# Shaping an antibody against GTP pyrophosphokinase

This largely helical site on a GTP pyrophosphokinase from the Terrabacteria group posed a problem of mixed chemistry. Acidic, basic and amide side chains lay beside exposed hydrocarbon, so a binder had to cover greasy surface while compensating polar groups for the water they lost.

Target sequence: MIYTTLTKEALKIAYEAHKEQLDKSGLPYIFHPFYLASKMKGEYSICVALLHGVVEDSNYTINDLIGAGFLLEVIEAIRMLIYSKDSLYFDYIKEIKNNMLAAIVKIEDLKHNSDLTRLNQITIRG

Starting antibody Fv: VH: QVQLVESGGGVVQPGRSLRLSCASSGFTLSSYEMHWVRQPPGKGLEWVAFIRYDGDKKYYSDSVKGRFTISRDNSKNTVYLQMNSLRAEDTALYYCARDTIDKSGYVYFDYWGQGTLVTVSS VL: EIVLTQSPSSLSASVQDRVTITCRASQVISKNLAWFQQKPGKAPKLLIYAASTLQSGVPSRFRGSGSGTDFTLTISSLQPEDFATYYCQQTLKFPFTFGGGTKVDIK

Predicted structure:
Amino acid sequence: MIYTTLTKEALKIAYEAHKEQLDKSGLPYIFHPFYLASKMKGEYSICVALLHGVVEDSNYTINDLIGAGFLLEVIEAIRMLIYSKDSLYFDYIKEIKNNMLAAIVKIEDLKHNSDLTRLNQITIRG
Amino acid sequence: QVQLVESGGGVVQPGRSLRLSCASSGFTLSSYEMHWVRQPPGKGLEWVAFIRYDGDKKYYSDSVKGRFTISRDNSKNTVYLQMNSLRAEDTALYYCARDTIDKSGYVYFDYWGQGTLVTVSS
Amino acid sequence: EIVLTQSPSSLSASVQDRVTITCRASQVISKNLAWFQQKPGKAPKLLIYAASTLQSGVPSRFRGSGSGTDFTLTISSLQPEDFATYYCQQTLKFPFTFGGGTKVDIK
């Protein structure tokens, strides 16, 4: 993961926002944005990966991200990932496809959420 | 009916302090982020300060950093601006404004008070 | 900080004229732009947000357009109540800066 002033700030925000949260499997939720960030190749996509759940799942707001100095491309991608969810599923997917940062983060988000090692419903069969 | 009413303005000498209040009604203040914006007489609008809905995050324009402090008391439906070390260039009509976010996540100021005048002169 | 340059700084127009005001940002702000109307002695009133979305209760003769750096407020048929000063505001980055204003006077 590339360490810049912005990715370091995104790391701090993501940690503060998620440090006491658990995922559906009972693991620390913070592993999710960190895992997504580890799959990203650029500064902007790392920031979007780290921050994608911050507004939705904590007391942080879009104005906090504005105040922290994140650039237009990061803010737009986060806005799309968070606020487009209120639309019908087809409309949500169409909106995300029109933003490359949002799309690459969403793809990795979907992959991580479907990872069998994180699902409690895996059945052992002889 | 959403209403914002500023008070606490007046005439003061340079270097002195004032505390402005913005009383809100007609909405749940603790659900909204709030701003102060000022307008020197005969001039344009200048953003001054921001406070998050819970009071835990604040941002300021460079012209007021270190001198002004925004705060809120959600139980009293009031936002404050403590203005210290006042200068002649702080002379302005001070507005509070309500921040809201639309379905697509865009920020806008939908309601403003009528302002309270601060005059800093010898 | 992001500088917004409005033009013209003032204009004179007659009732029913089409009026166009421009706002140019010093960097790309996408649709993070609002337009306000201010009459003497009154607080600013929101007209348009997200560059082109008309605020509830605002007459449809007001239209916002643009994305990126160049934005326009158009009043399609000027009415007597539209003589005011108009401001653009960017909402991408603190400080949320305003344009210098455009005063619309009766001709």

Antibody residues are marked heavy or light, and numbering runs sequentially along each chain. Every structure and outcome here was computed by a predictive model, not measured in an assay.

In the starting model, the heavy chain met target N59, T61, N63 and D64, the light chain covered target I66 and L72, and both reached target E76 and R79. Each design was compared with its parent, the best design up to that point, and only improvements were carried forward.

## Heavy Y53S

Engineered into the starting antibody, heavy Y53S greatly loosened predicted binding. This CDR-H2 tyrosine had rested against target N59 and T61 and hydrogen-bonded to the N59 backbone. Serine keeps a hydroxyl but was probably too short to deliver it, although the model gave no reliable structure to check.

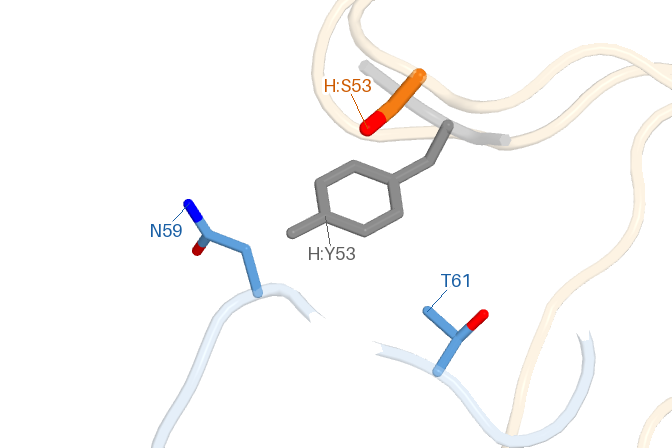
Heavy Y53S, with the old side chain in gray, the new one in orange, and target N59 and T61 in blue. In every panel, a dashed line is a polar contact in that particular model; the description keeps to bonds found in a majority of the models.

## Heavy R52S/Y106V

Owing to heavy R52S/Y106V, the modelled complex weakened sharply. Heavy R52 in CDR-H2 had formed a salt bridge with target D64, while heavy Y106 in CDR-H3 had hydrogen-bonded to target E76 and leaned on R79. Serine lacks the charge, and valine the ring and hydroxyl. No dependable pose emerged, and either loss could have been responsible.

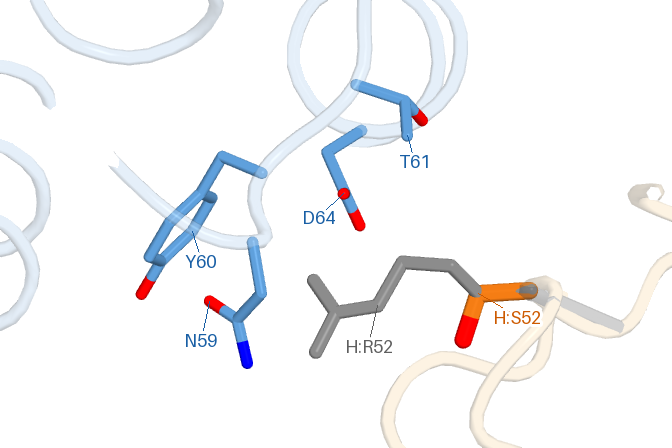
Heavy R52S, laid onto the parent's pose, near target T61 and D64.

## Heavy E33D

According to the prediction, heavy E33D made the antibody far better at holding the target. The CDR-H1 glutamate had hydrogen-bonded to target T61 and N63, but sat close to the like charge of target D64. Aspartate, one methylene shorter, kept the N63 bond without that close approach. Relief of repulsion plausibly outweighed the lost T61 contacts and reduced packing by heavy Y53 and light F94. This design became the parent.

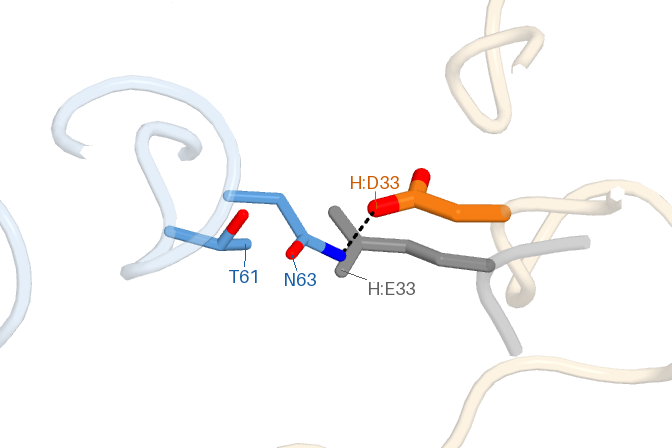
Heavy E33D beside target T61 and N63.

## Light F94N

Light F94N was flagged as probably much looser than the parent. The CDR-L3 phenylalanine had covered target I66 and G67, where glycine's lack of a side chain lets a ring lie close to the helix. A small polar amide presumably suited that patch poorly, though its placement remained uncertain.

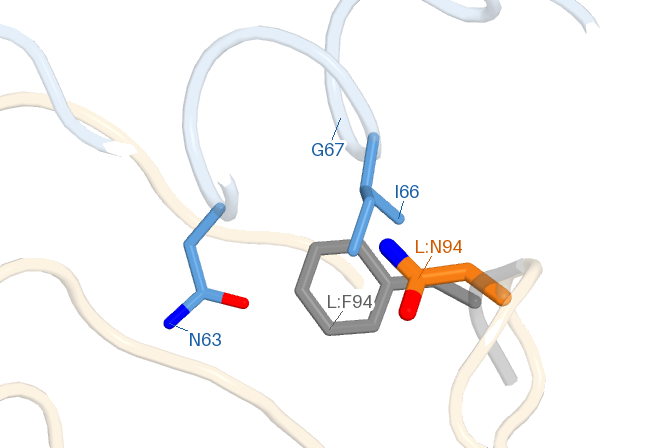
Light F94N with target N63, I66 and G67.

## Heavy Y106F/light S30L

Built into the parent, heavy Y106F/light S30L markedly loosened predicted binding. Both original residues had hydrogen-bonded to target E76, and light S30 in CDR-L1 had also touched target L72. Removing both hydroxyls may have left the carboxylate short of partners, but the pose was unresolved and neither replacement was tested alone.

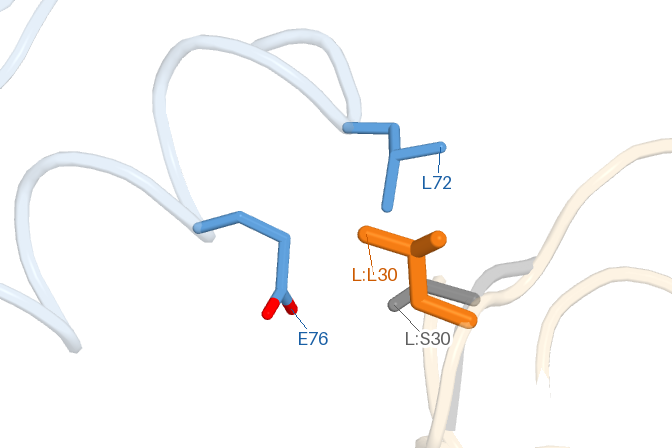
Light S30L near target L72 and E76.

## Heavy Y106S/light F96D

With heavy Y106S/light F96D, the computed complex became far weaker and had no trustworthy arrangement. The pair removed the heavy-chain tyrosine that met target E76 and R79 and the CDR-L3 ring that lay against target I66. Placing a charge beside isoleucine could have added a desolvation cost to the lost packing.

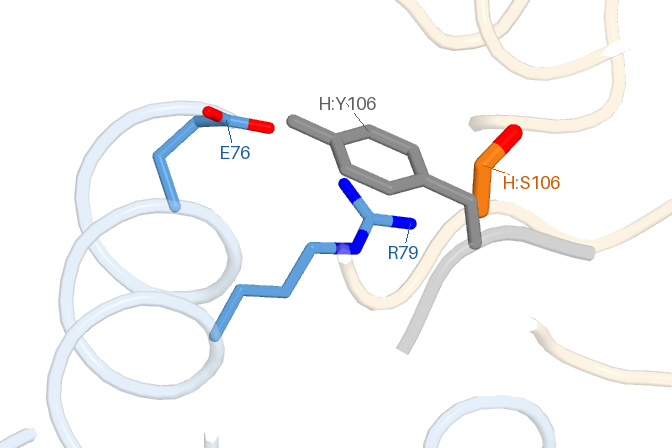
Heavy Y106S, superimposed on the parent's pose, with target E76 and R79.

## Light N32S

The prediction was that light N32S made the antibody worse at holding the target. Serine preserved this CDR-L1 position's hydrogen bond to target R79. Elsewhere, light S30 lost its packing against target L72, while heavy Y59 gained a bond to the target G67 backbone. That trade did not clearly explain the decline.

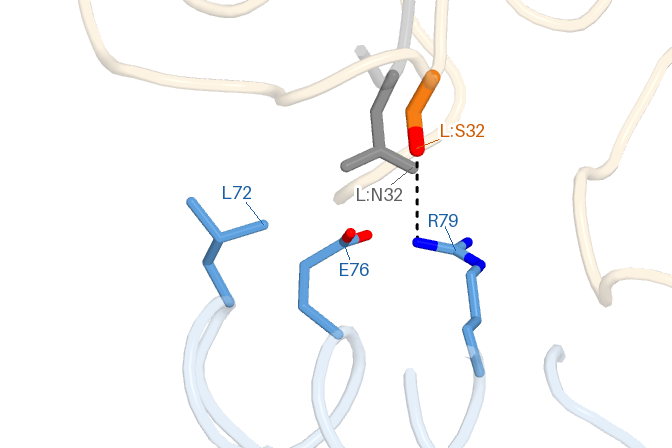
Light N32S among target L72, E76 and R79.

## Heavy S104K

Heavy S104K was flagged as tighter than the parent in the prediction. The CDR-H3 serine had only grazed target R79, whereas lysine hydrogen-bonded to the backbone of target I82. Its long side chain ends in an amino group suited to carbonyl oxygens, so added reach probably helped. It joined heavy E33D in the parent.

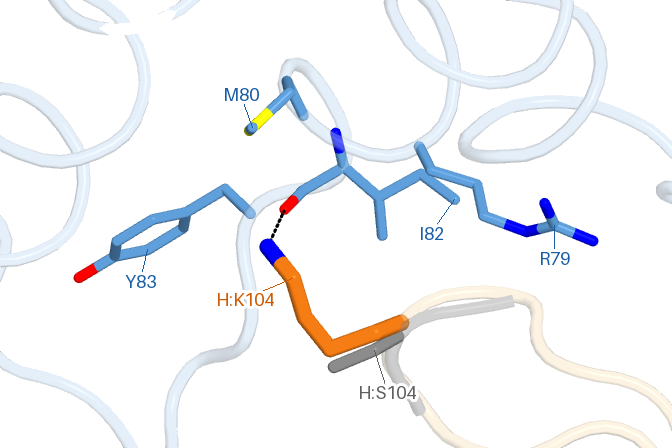
Heavy S104K with target R79, M80, I82 and Y83.

## Heavy G105A/light F96L

Introduced together, heavy G105A/light F96L greatly loosened modelled binding. Heavy G105 had bonded to target R79 through its backbone, and an added methyl may have crowded or reshaped CDR-H3. Leucine kept light position 96 hydrophobic but may have fitted target I66 less well. With no reliable structure or single replacements, neither explanation could be singled out.

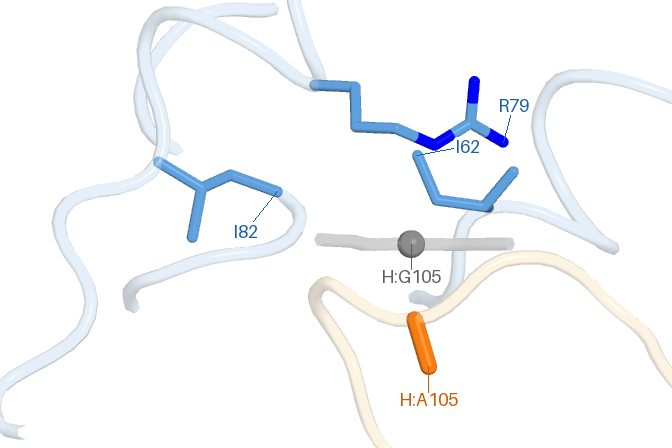
Heavy G105A near target I62, R79 and I82.

## Heavy D99E

Owing to heavy D99E, the predicted complex weakened severely. The CDR-H3 aspartate had hydrogen-bonded to target N63, and the variant could not be placed with confidence. Because the charge was unchanged, the extra methylene was the likely problem.

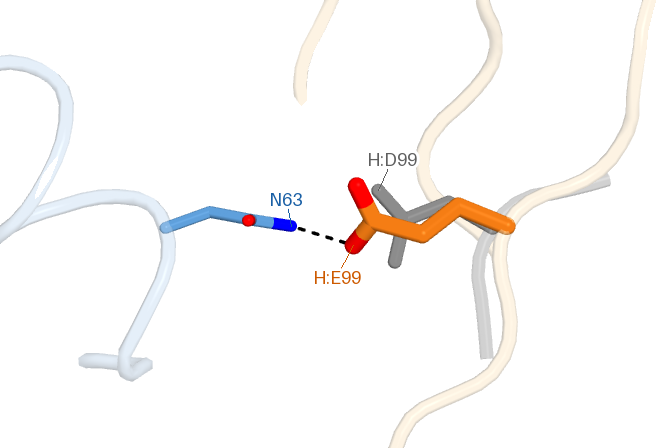
Heavy D99E beside target N63.

## Heavy D54S/light L92S

According to the model, heavy D54S/light L92S made the antibody better at holding the target. Heavy position 54 in CDR-H2 had no persistent target contact in either parent or variant. Light L92 in CDR-L3 had packed against target L72, whereas serine merely brushed I66 and L72.

Hydrogen bonds appeared elsewhere, from heavy Y59 to the target G67 backbone and from light N32 to target E76. Less bulk may have let the loops settle, or less negative charge may have suited this acidic surface. Neither replacement could claim the credit alone, and both entered the parent.

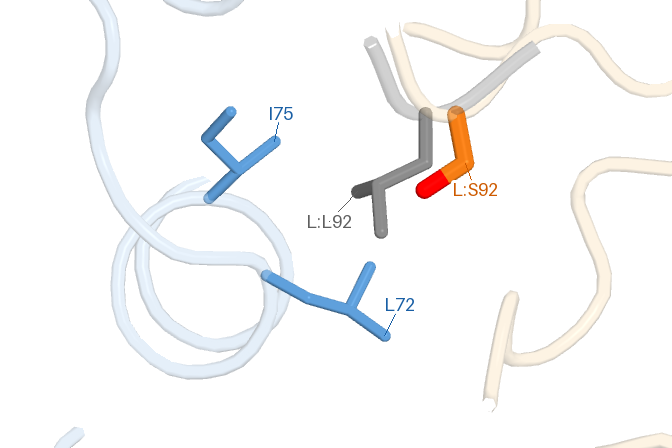
Light L92S with target L72 and I75.

## Heavy R52Y/Y106L

Heavy R52Y/Y106L was flagged as probably far looser than the parent, with no settled pose. Tyrosine could not reproduce the salt bridge from heavy R52 to target D64, and leucine lacked the flat face that heavy Y106 had laid against target R79. Bulk alone seemed insufficient at one or both positions.

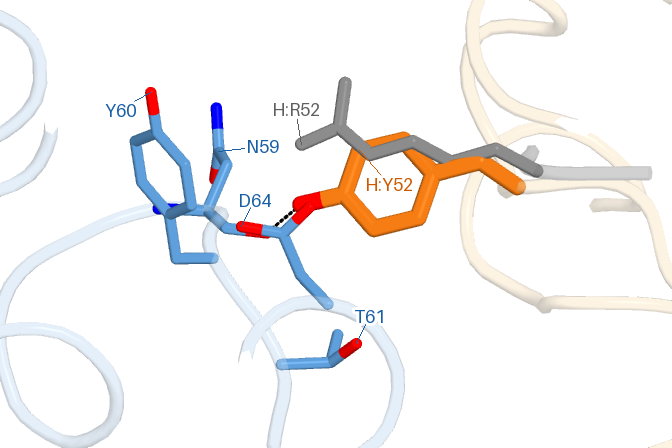
Heavy R52Y near target N59, Y60, T61 and D64.

## Heavy D99A

Engineered into the parent, heavy D99A sharply loosened predicted binding. Alanine lost the hydrogen bond to target N63, and heavy K104 lost a bond to the target R79 backbone. Taken with heavy D99E, this suggested that the position needed a polar group at just aspartate's reach.

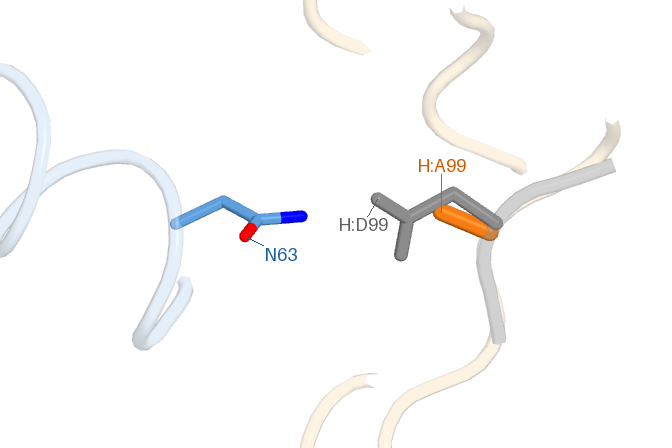
Heavy D99A beside target N63.

## Heavy Y53Q/light N32E

Under heavy Y53Q/light N32E, the modelled complex weakened greatly. Glutamine scarcely reached target N59, losing the tyrosine's packing and backbone bond. Light N32 had hydrogen-bonded to both target E76 and R79; glutamate formed a salt bridge with R79 but brought its charge close to E76. Repulsion, the missing ring or both may have outweighed the new bridge.

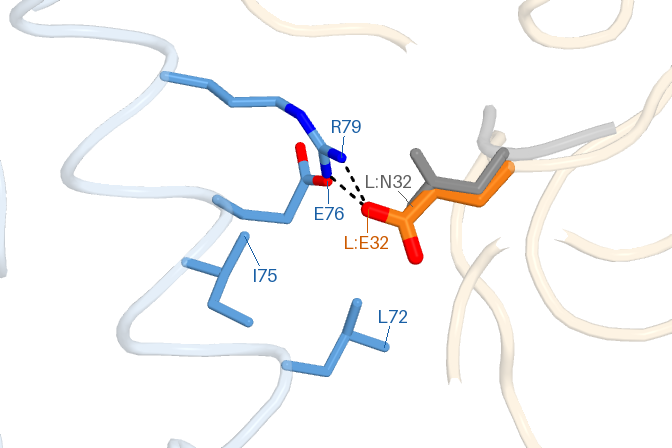
Light N32E with target L72, I75, E76 and R79.

## What this target wants from a binder

The best design carried heavy E33D/D54S/S104K and light L92S. Its interface was confidently modelled, and its predicted binding was far better than the starting antibody's.

Final sequence: VH: QVQLVESGGGVVQPGRSLRLSCASSGFTLSSYDMHWVRQPPGKGLEWVAFIRYSGDKKYYSDSVKGRFTISRDNSKNTVYLQMNSLRAEDTALYYCARDTIDKKGYVYFDYWGQGTLVTVSS VL: EIVLTQSPSSLSASVQDRVTITCRASQVISKNLAWFQQKPGKAPKLLIYAASTLQSGVPSRFRGSGSGTDFTLTISSLQPEDFATYYCQQTSKFPFTFGGGTKVDIK

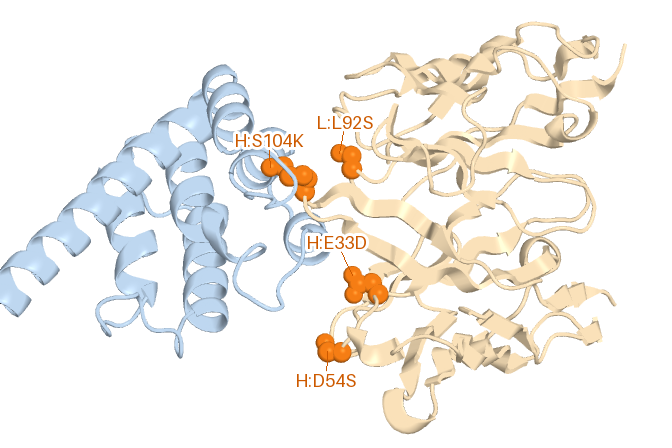
The final complex, with the target pale blue, the antibody pale orange and side chains that differ from the start as orange spheres.

The predictions favored short aspartates at heavy 33 and 99 facing target N63, and a lysine at heavy 104 reaching the target backbone. They also favored tyrosine at heavy 53 against target N59, phenylalanine at light 94 over target I66 and G67, and, as a pair, serines at heavy 54 and light 92. Asparagine at light 32, both a donor and an acceptor, suited the opposite charges of target E76 and R79.

Paired replacements gave less direct support for keeping heavy R52 opposite target D64, heavy G105 and Y106 at target R79, light S30 at target E76, and light F96 on target I66. The predictions argued against stripping interface rings, lengthening or truncating heavy D99, and pushing carboxylates close to target D64 or E76.